The target is dihydroneopterin aldolase from Campylobacterota, with the sequence: MKIYIEDLSFEAIIGILDFEREKEQKVIINLTLDYHYTQENFVNYADVAALIKSRIQEQKFLLLEDALLDLSKILKKKFSPIQQLSLKITKPSILPDCRVSVADSFHFES

The starting binder is a nanobody, numbered sequentially along its chain: QLQLVESGGGLVQPGGSLRLSCEASGFTVSTSLMAWYRQAPGKQRELVAFIFRDGHTYYADSVKGRFTISRDNAKNTVYLQMNSLRPEDTAIYYCAKIEVGSITTYKMYWGKGTPVTVSS

The predicted pose of the binder on its target:
Amino acid sequence: MKIYIEDLSFEAIIGILDFEREKEQKVIINLTLDYHYTQENFVNYADVAALIKSRIQEQKFLLLEDALLDLSKILKKKFSPIQQLSLKITKPSILPDCRVSVADSFHFES
Amino acid sequence: QLQLVESGGGLVQPGGSLRLSCEASGFTVSTSLMAWYRQAPGKQRELVAFIFRDGHTYYADSVKGRFTISRDNAKNTVYLQMNSLRPEDTAIYYCAKIEVGSITTYKMYWGKGTPVTVSS
């Protein structure tokens, strides 16, 4: 079973630059996950989205690469049926002429 | 020629303490973004602590309240004081300098690492 969360948008303190530590910026999350679905064990996509938003807003991550790794661990811990996770974090306002993203994929055993 | 040399790792019992040191050469620690990362066997390297140019700090949740990053500008050295050590803190610990190039670019400079083992 596959879930897509597309363009989850919110404001957060994220990034290592001085102005990023002082002022919130828009963050856009794109996620694909694969999980082992059973009638007694499923992944609620609303809970996945809420966890990503709350984690990013609470942790105020410095490097996007570190945020991706942290999110992969907490998502797997909370939603144990996840087998694979692809996650992209976008800072749409950081450059005037383009959107900047960092993405990674995580594969879990069992 | 930028160098980072970690020391102070070793074997320690659970609940024990260690202080890691990172001696820097080729740049000034007090005006740099400095960090400690760690890598456990079979796992990805993860952030432990940051110290900013103005001296404020940032910690991963797993180490908050137990670990303290600090620096001694006269010795050009960064420290990681590790208290209440747990077996899950077992890893190779790496000192890092983060050089910010542009708004979206940075370069990591890594030390060779110092191993820490927490076991009875």
């Amino acid at each position: 079973m596959k879930i897509y969360i597309e363009d989850l948008s919110f404001e957060a303190i994220i990034g290592i630059l001085d102005f990023e530590r002082e002022k919130e910026q828009k963050v856009i999350i794109n996620l694909t996950l694969d999980y082992h679905y059973t009638q007694e064990n499923f992944v609620n996509y609303a809970d996945v989205a809420a966890l990503i938003k709350s984690r990013i807003q609470e942790q105020k991550f410095l490097l996007l690469e570190d945020a991706l790794l942290d999110l992969s661990k907490i998502l797997k811990k909370k939603f144990s049926p996840i087998q694979q996770l692809s996650l992209k974090i976008t800072k749409p306002s950081i450059l005037p002429d383009c959107r900047v993203s960092v993405a990674d994929s995580f594969h879990f055993e069992s | 020629q930028l160098q980072l040399v970690e020391s102070g790792g070793g074997l320690v019992q659970p609940g024990g303490s260690l202080r890691l040191s990172c001696e820097a050469s080729g740049f000034t620690v007090s005006t740099s973004l400095m960090a400690w990362y760690r890598q456990a066997p079979g796992k990805q390297r993860e952030l432990v602590a940051f110290i900013f140019r103005d001296g404020h700090t940032y910690y991963a949740d797993s180490v908050k309240g137990r670990f303290t990053i600090s620096r001694d500008n006269a010795k050009n050295t960064v420290y990681l004081q590790m208290n209440s050590l747990r077996p899950e803190d077992t890893a190779i610990y790496y000192c890092a300098k983060i050089e910010v190039g542009s708004i979206t670019t940075y370069k990591m400079y890594w030390g060779k690492g110092t191993p820490v083992t927490v076991s009875s």

All structures and binding effects described here are computed estimates that only experiments could confirm.

The first variant carries M108K in the binder's CDR3, and computed binding goes up. The methionine only grazes target L63, whereas the lysine forms a salt bridge with target E65. Both side chains are long and flexible, so the gain probably comes from placing a positive charge within reach of the glutamate. This variant becomes the running best.

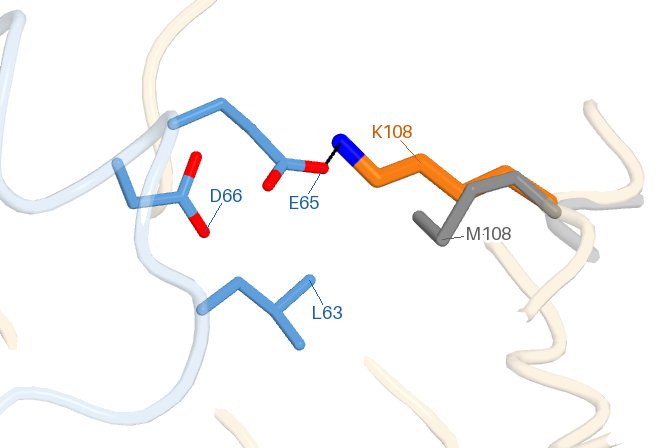
M108K beside target L63, E65 and D66, with the old side chain in gray, the new one in orange and target residues in blue. Here and below, any dashes link polar atoms that lie close in one sampled model; the text follows the consensus of the predictions, so the two can differ.

Y106W, also in CDR3, is expected to hurt binding. The tyrosine lies against target L63 and E65 and forms a hydrogen bond with E65. Tryptophan makes the same interactions, so the contacts do not explain the decline, although the larger ring may fit less comfortably. Y106 is retained.

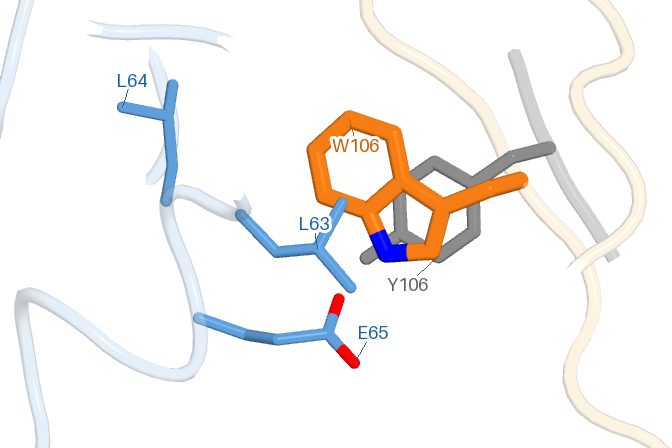
Y106W with target L63, L64 and E65.

With F50K in CDR2, computed binding goes down sharply. The phenylalanine rests on target I16 and L62, and the lysine variant cannot be placed reliably on the target. A likely reason is that a charged group is costly to bury against these nonpolar side chains. The running best keeps F50.

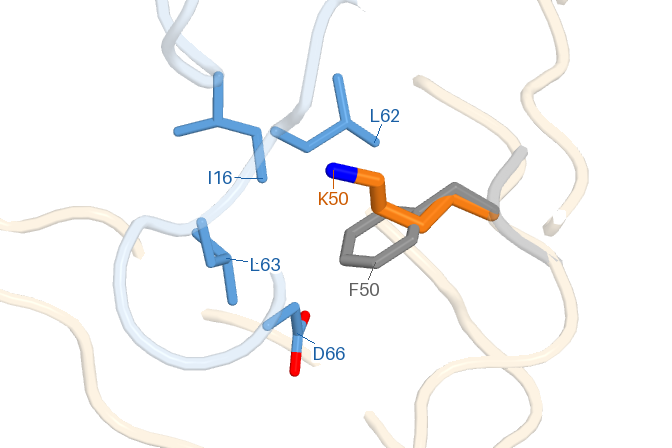
F50K laid onto the earlier design's pose, with target I16, L62, L63 and D66.

The CDR3 substitution Y106L is expected to hurt binding severely. Leucine remains hydrophobic, but it has neither the flat ring that tyrosine sets against target L63 and E65 nor a hydroxyl for hydrogen bonding. The variant has no dependable bound structure, which leaves the relative importance of these features open, and it is set aside.

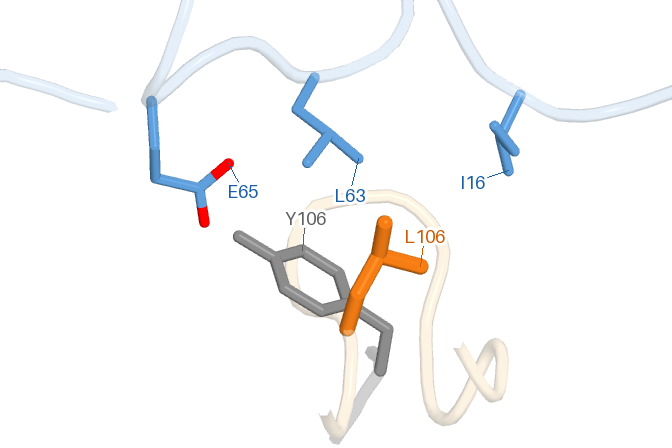
Y106L with target I16, L63 and E65.

In CDR1, L33F sends computed binding far down. The leucine contacts target I16, while the phenylalanine variant yields no trustworthy model of the complex. The position may have too little room for a bulky, rigid ring, even next to a hydrophobic partner. The running best is unchanged.

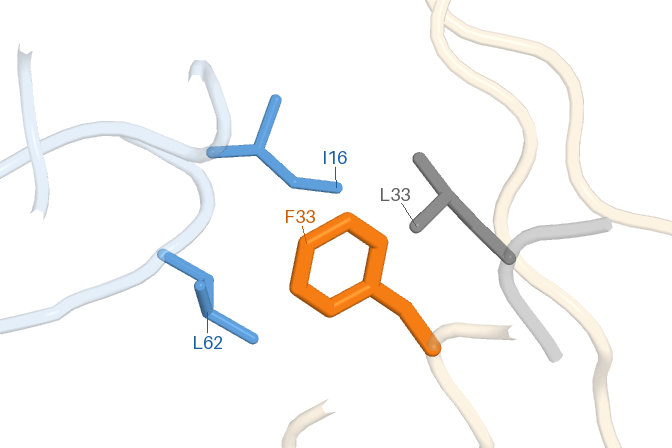
L33F with target I16 and L62.

Computed binding falls steeply with F52I in CDR2. In the running best, the phenylalanine lies against target R21 and L62; with isoleucine, the binder's placement becomes uncertain. An aromatic face suits both an arginine and a leucine, and a shorter, branched side chain probably cannot span the same surface. F52 stays.

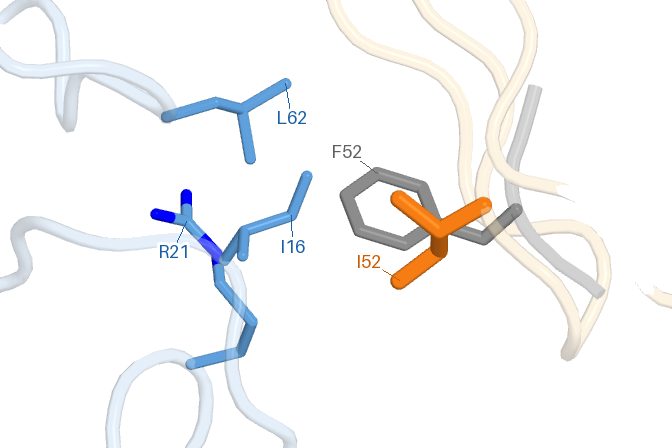
F52I with target I16, R21 and L62.

G101I, in CDR3, is expected to help binding. Neither the glycine nor the isoleucine makes lasting contact with the target, so direct interactions do not account for the gain. One possibility is that isoleucine, which allows fewer backbone conformations, steadies the loop carrying binder I103, T104 and Y106. The running best now carries G101I/M108K.

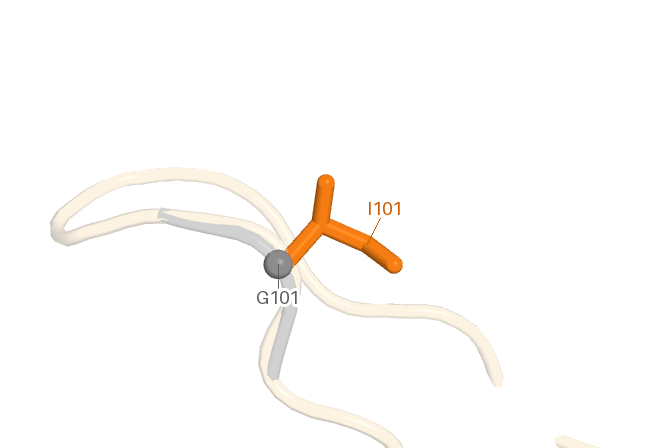
G101I, with no target residue close enough to be drawn.

The CDR2 variant Y58V shows a large drop in computed binding. The tyrosine forms a hydrogen bond with the backbone of target Q59 and leans on target K60 and L62, of which valine keeps only L62. Elsewhere, binder D61 trades its packing against target Q59 for a hydrogen bond, and binder L47 loses contact with target D66. Valine appears too short to do the tyrosine's work and is not kept.

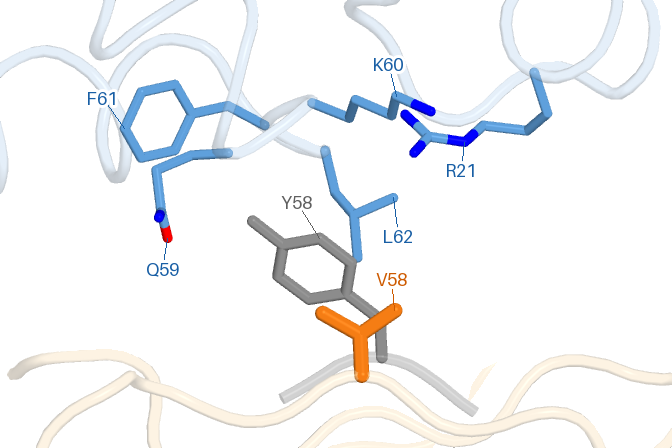
Y58V with target R21, Q59, K60, F61 and L62.

Y106A in CDR3 is expected to hurt binding greatly. Alanine only brushes target L63 and E65, and the hydrogen bond to E65 disappears. A methyl group presumably leaves much of the surface beneath the tyrosine ring uncovered. The running best retains Y106.

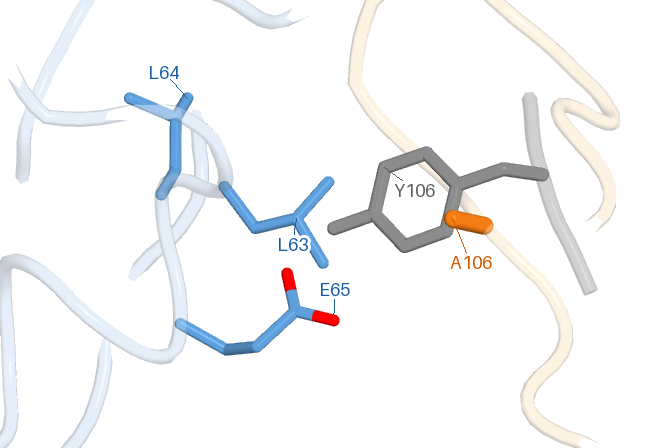
Y106A with target L63, L64 and E65.

When Y58L is introduced into CDR2, computed binding goes down by a wide margin. No reliable complex emerges, so the new contacts are unknown. Leucine is longer than valine, but its side chain likewise cannot form a hydrogen bond with the backbone of target Q59, which suggests that hydrophobic bulk alone is insufficient here. The substitution is dropped.

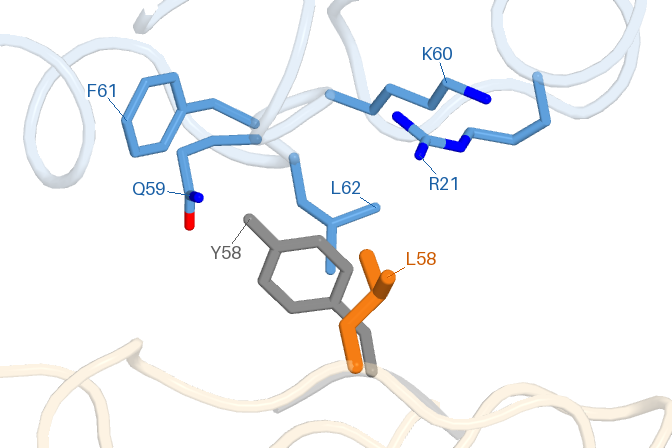
Y58L with target R21, Q59, K60, F61 and L62.

With L33D in CDR1, computed binding goes up. The aspartate gives up the leucine's contact with target I16 and finds no stable partner on the target. Around it, binder F52 and binder V100 come to rest on I16, while binder F50 loses that contact. The benefit may therefore be indirect, with a smaller side chain allowing other residues to settle around I16, a reading that also fits the poor result with phenylalanine. The running best becomes L33D/G101I/M108K.

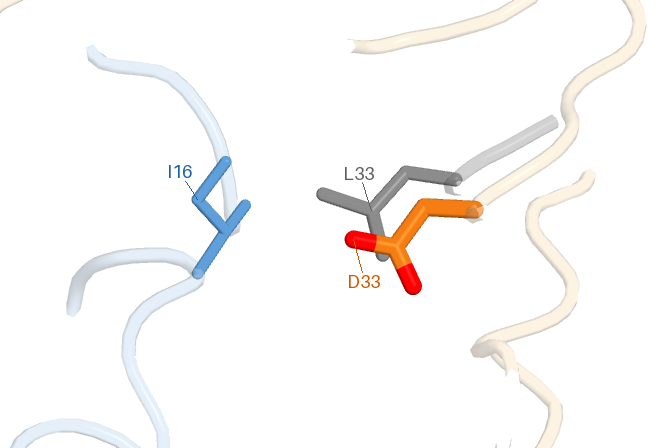
L33D with target I16.

Y58R in CDR2 is expected to hurt binding badly. Arginine forms hydrogen bonds with the backbone of target Q59 and K60, but it lacks the tyrosine's packing against K60 and L62 and brings a positive charge close to target R21. Binder L47, F52 and D61 also lose their packing against target D66, I16 and R55, respectively. Repulsion and poorer packing probably outweigh the hydrogen bonds, and Y58 remains.

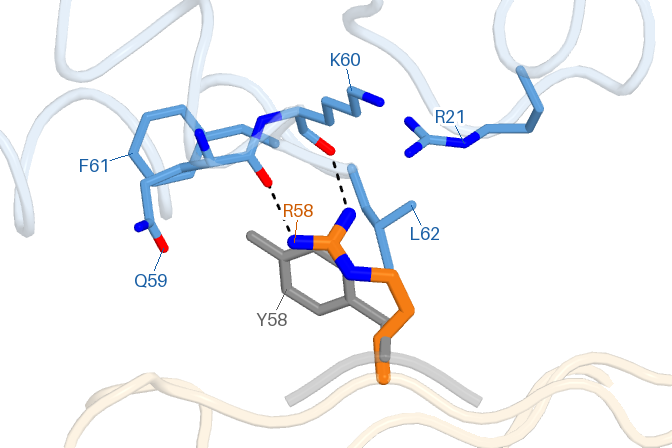
Y58R with target R21, Q59, K60, F61 and L62.

Computed binding drops heavily with the CDR2 substitution F52G. The phenylalanine now covers target I16, R21 and L62, and glycine holds none of them. Binder F50 regains I16, but binder V100 loses target I16 and L17, and binder Y58 loses target K60. The ring thus seems to support the surrounding interface as well as making contacts of its own, and it is retained.

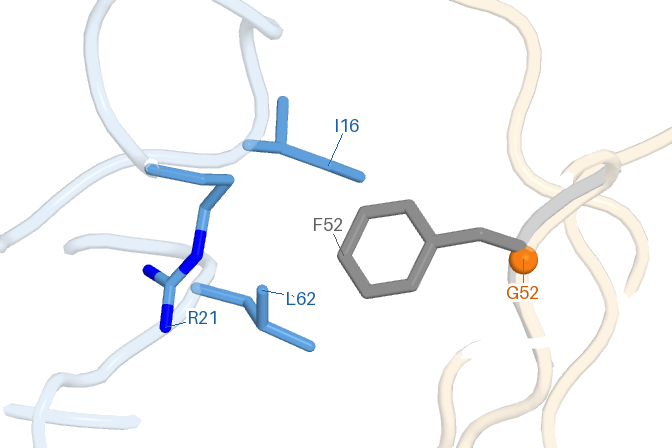
F52G with target I16, R21 and L62.

Y106A, this time on the background containing L33D, is expected to hurt binding. The alanine keeps only a faint contact with target L63 and loses the hydrogen bond to target E65. Binder F50 picks up target I16, while binder V100 parts from target L17. The penalty is milder than on the earlier background, for reasons the contacts do not make clear, and the tyrosine stays.

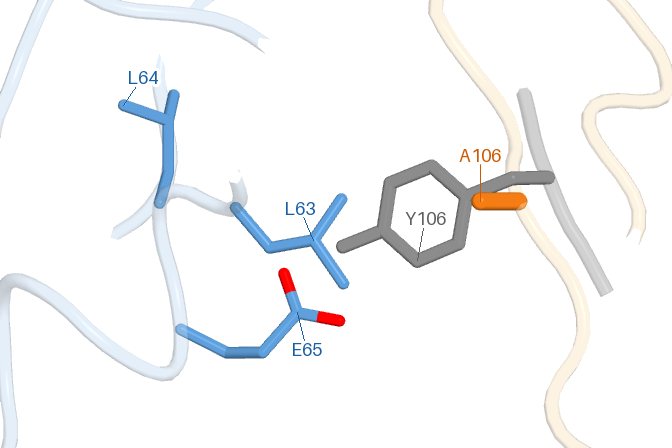
Y106A beside target L63, L64 and E65.

In CDR3, I98Q brings computed binding down sharply. The isoleucine makes only marginal contact with target I16, yet the glutamine variant has no well-defined position on the target. So slight a contact does not explain so large an effect. I98 may help to organize the loop or its nonpolar surroundings in a way that a polar amide cannot. The running best keeps I98.

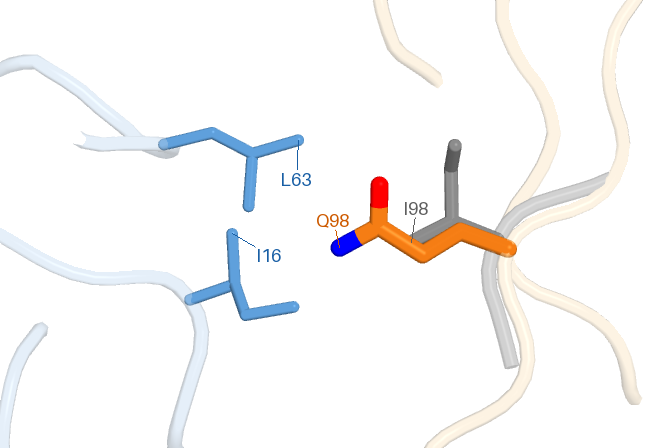
I98Q laid onto the earlier design's pose, with target I16 and L63.

The variant with Y58I in CDR2 has much lower computed binding. Isoleucine merely skims target R21, Q59 and K60, without the tyrosine's backbone hydrogen bond or its contact with target L62. Binder F52 also loses target I16, and binder D61 no longer presses against target R55 and Q59. As with valine, the branched side chain probably lacks the necessary reach and polar tip, and it is not carried forward.

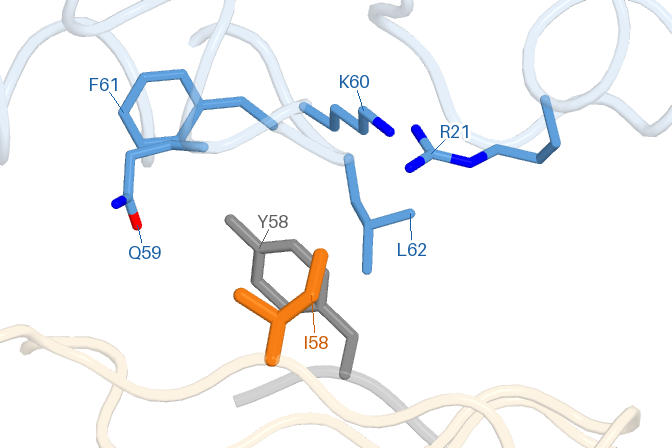
Y58I with target R21, Q59, K60, F61 and L62.

Y58L, now in the presence of L33D, is expected to hurt binding severely. Once again, no dependable bound arrangement is obtained. The rearranged contacts around target I16 apparently do not make up for the tyrosine's interactions with target Q59, K60 and L62. The running best stands.

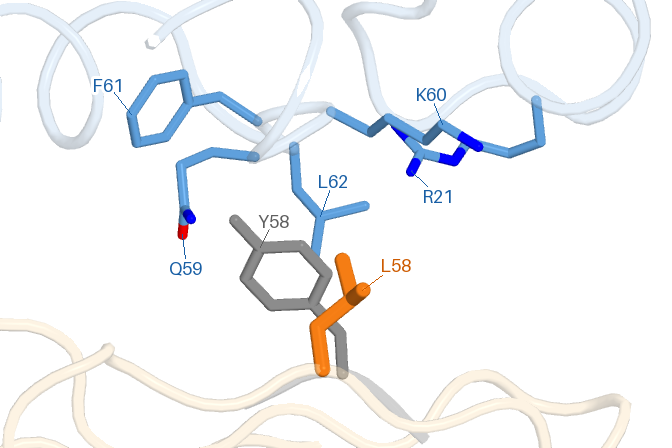
Y58L beside target R21, Q59, K60, F61 and L62.

With F52S in CDR2, computed binding goes far down. Serine keeps none of the ring's contacts with target I16, R21 and L62. Binder F50 returns to I16, but binder L47, D61 and V100 lose their packing against target D66, R55 and I16, respectively, and binder D54 approaches the similarly charged target D18. Loss of the aromatic surface is the likeliest cause, since it is common to every replacement at this position. F52 is kept.

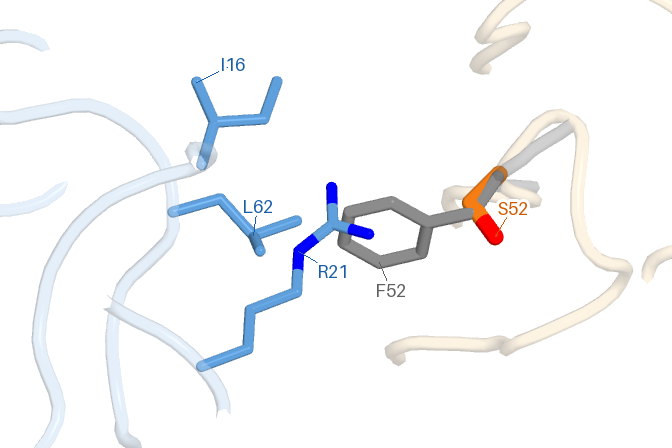
F52S with target I16, R21 and L62.

The best design overall carries L33D/G101I/M108K and is predicted to bind far better than the starting nanobody. Its sequence is: QLQLVESGGGLVQPGGSLRLSCEASGFTVSTSDMAWYRQAPGKQRELVAFIFRDGHTYYADSVKGRFTISRDNAKNTVYLQMNSLRPEDTAIYYCAKIEVISITTYKKYWGKGTPVTVSS

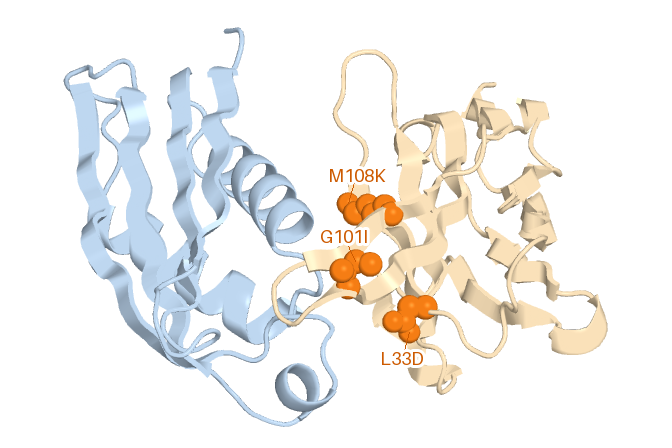
The final complex, with the target in pale blue, the binder in pale orange and the side chains changed by L33D/G101I/M108K as orange spheres.

Against this target, the predictions favor a binder that lays aromatic side chains over the hydrophobic surface formed by target I16, L62 and L63. In the binder, F50 rests on L62, and F52 spans I16, L62 and the nearby target R21. Binder positions 58 and 106 favor tyrosine, which combines ring packing with a hydrogen bond to the target, at the Q59 backbone and at E65, respectively. Binder V100, I103 and T104 extend the interface over target I16, L17, I94, L95 and V100, although no variant tests their contribution.

Around this core, the predictions favor lysine at binder position 108, opposite target E65. The modelled framework adds salt bridges from binder E46 to target K73 and from binder D61 to target R55, along with a hydrogen bond from binder Y37 to target D66, all likewise untested. Binder positions with little direct contact also matter: aspartate is preferred to leucine at 33, and isoleucine to glutamine at 98 and to glycine at 101. The changes to avoid, on this computed evidence, are replacing the central aromatic residues with smaller or aliphatic ones, adding bulk at binder position 33 or 106, and placing a positive charge against the hydrophobic surface or next to target R21.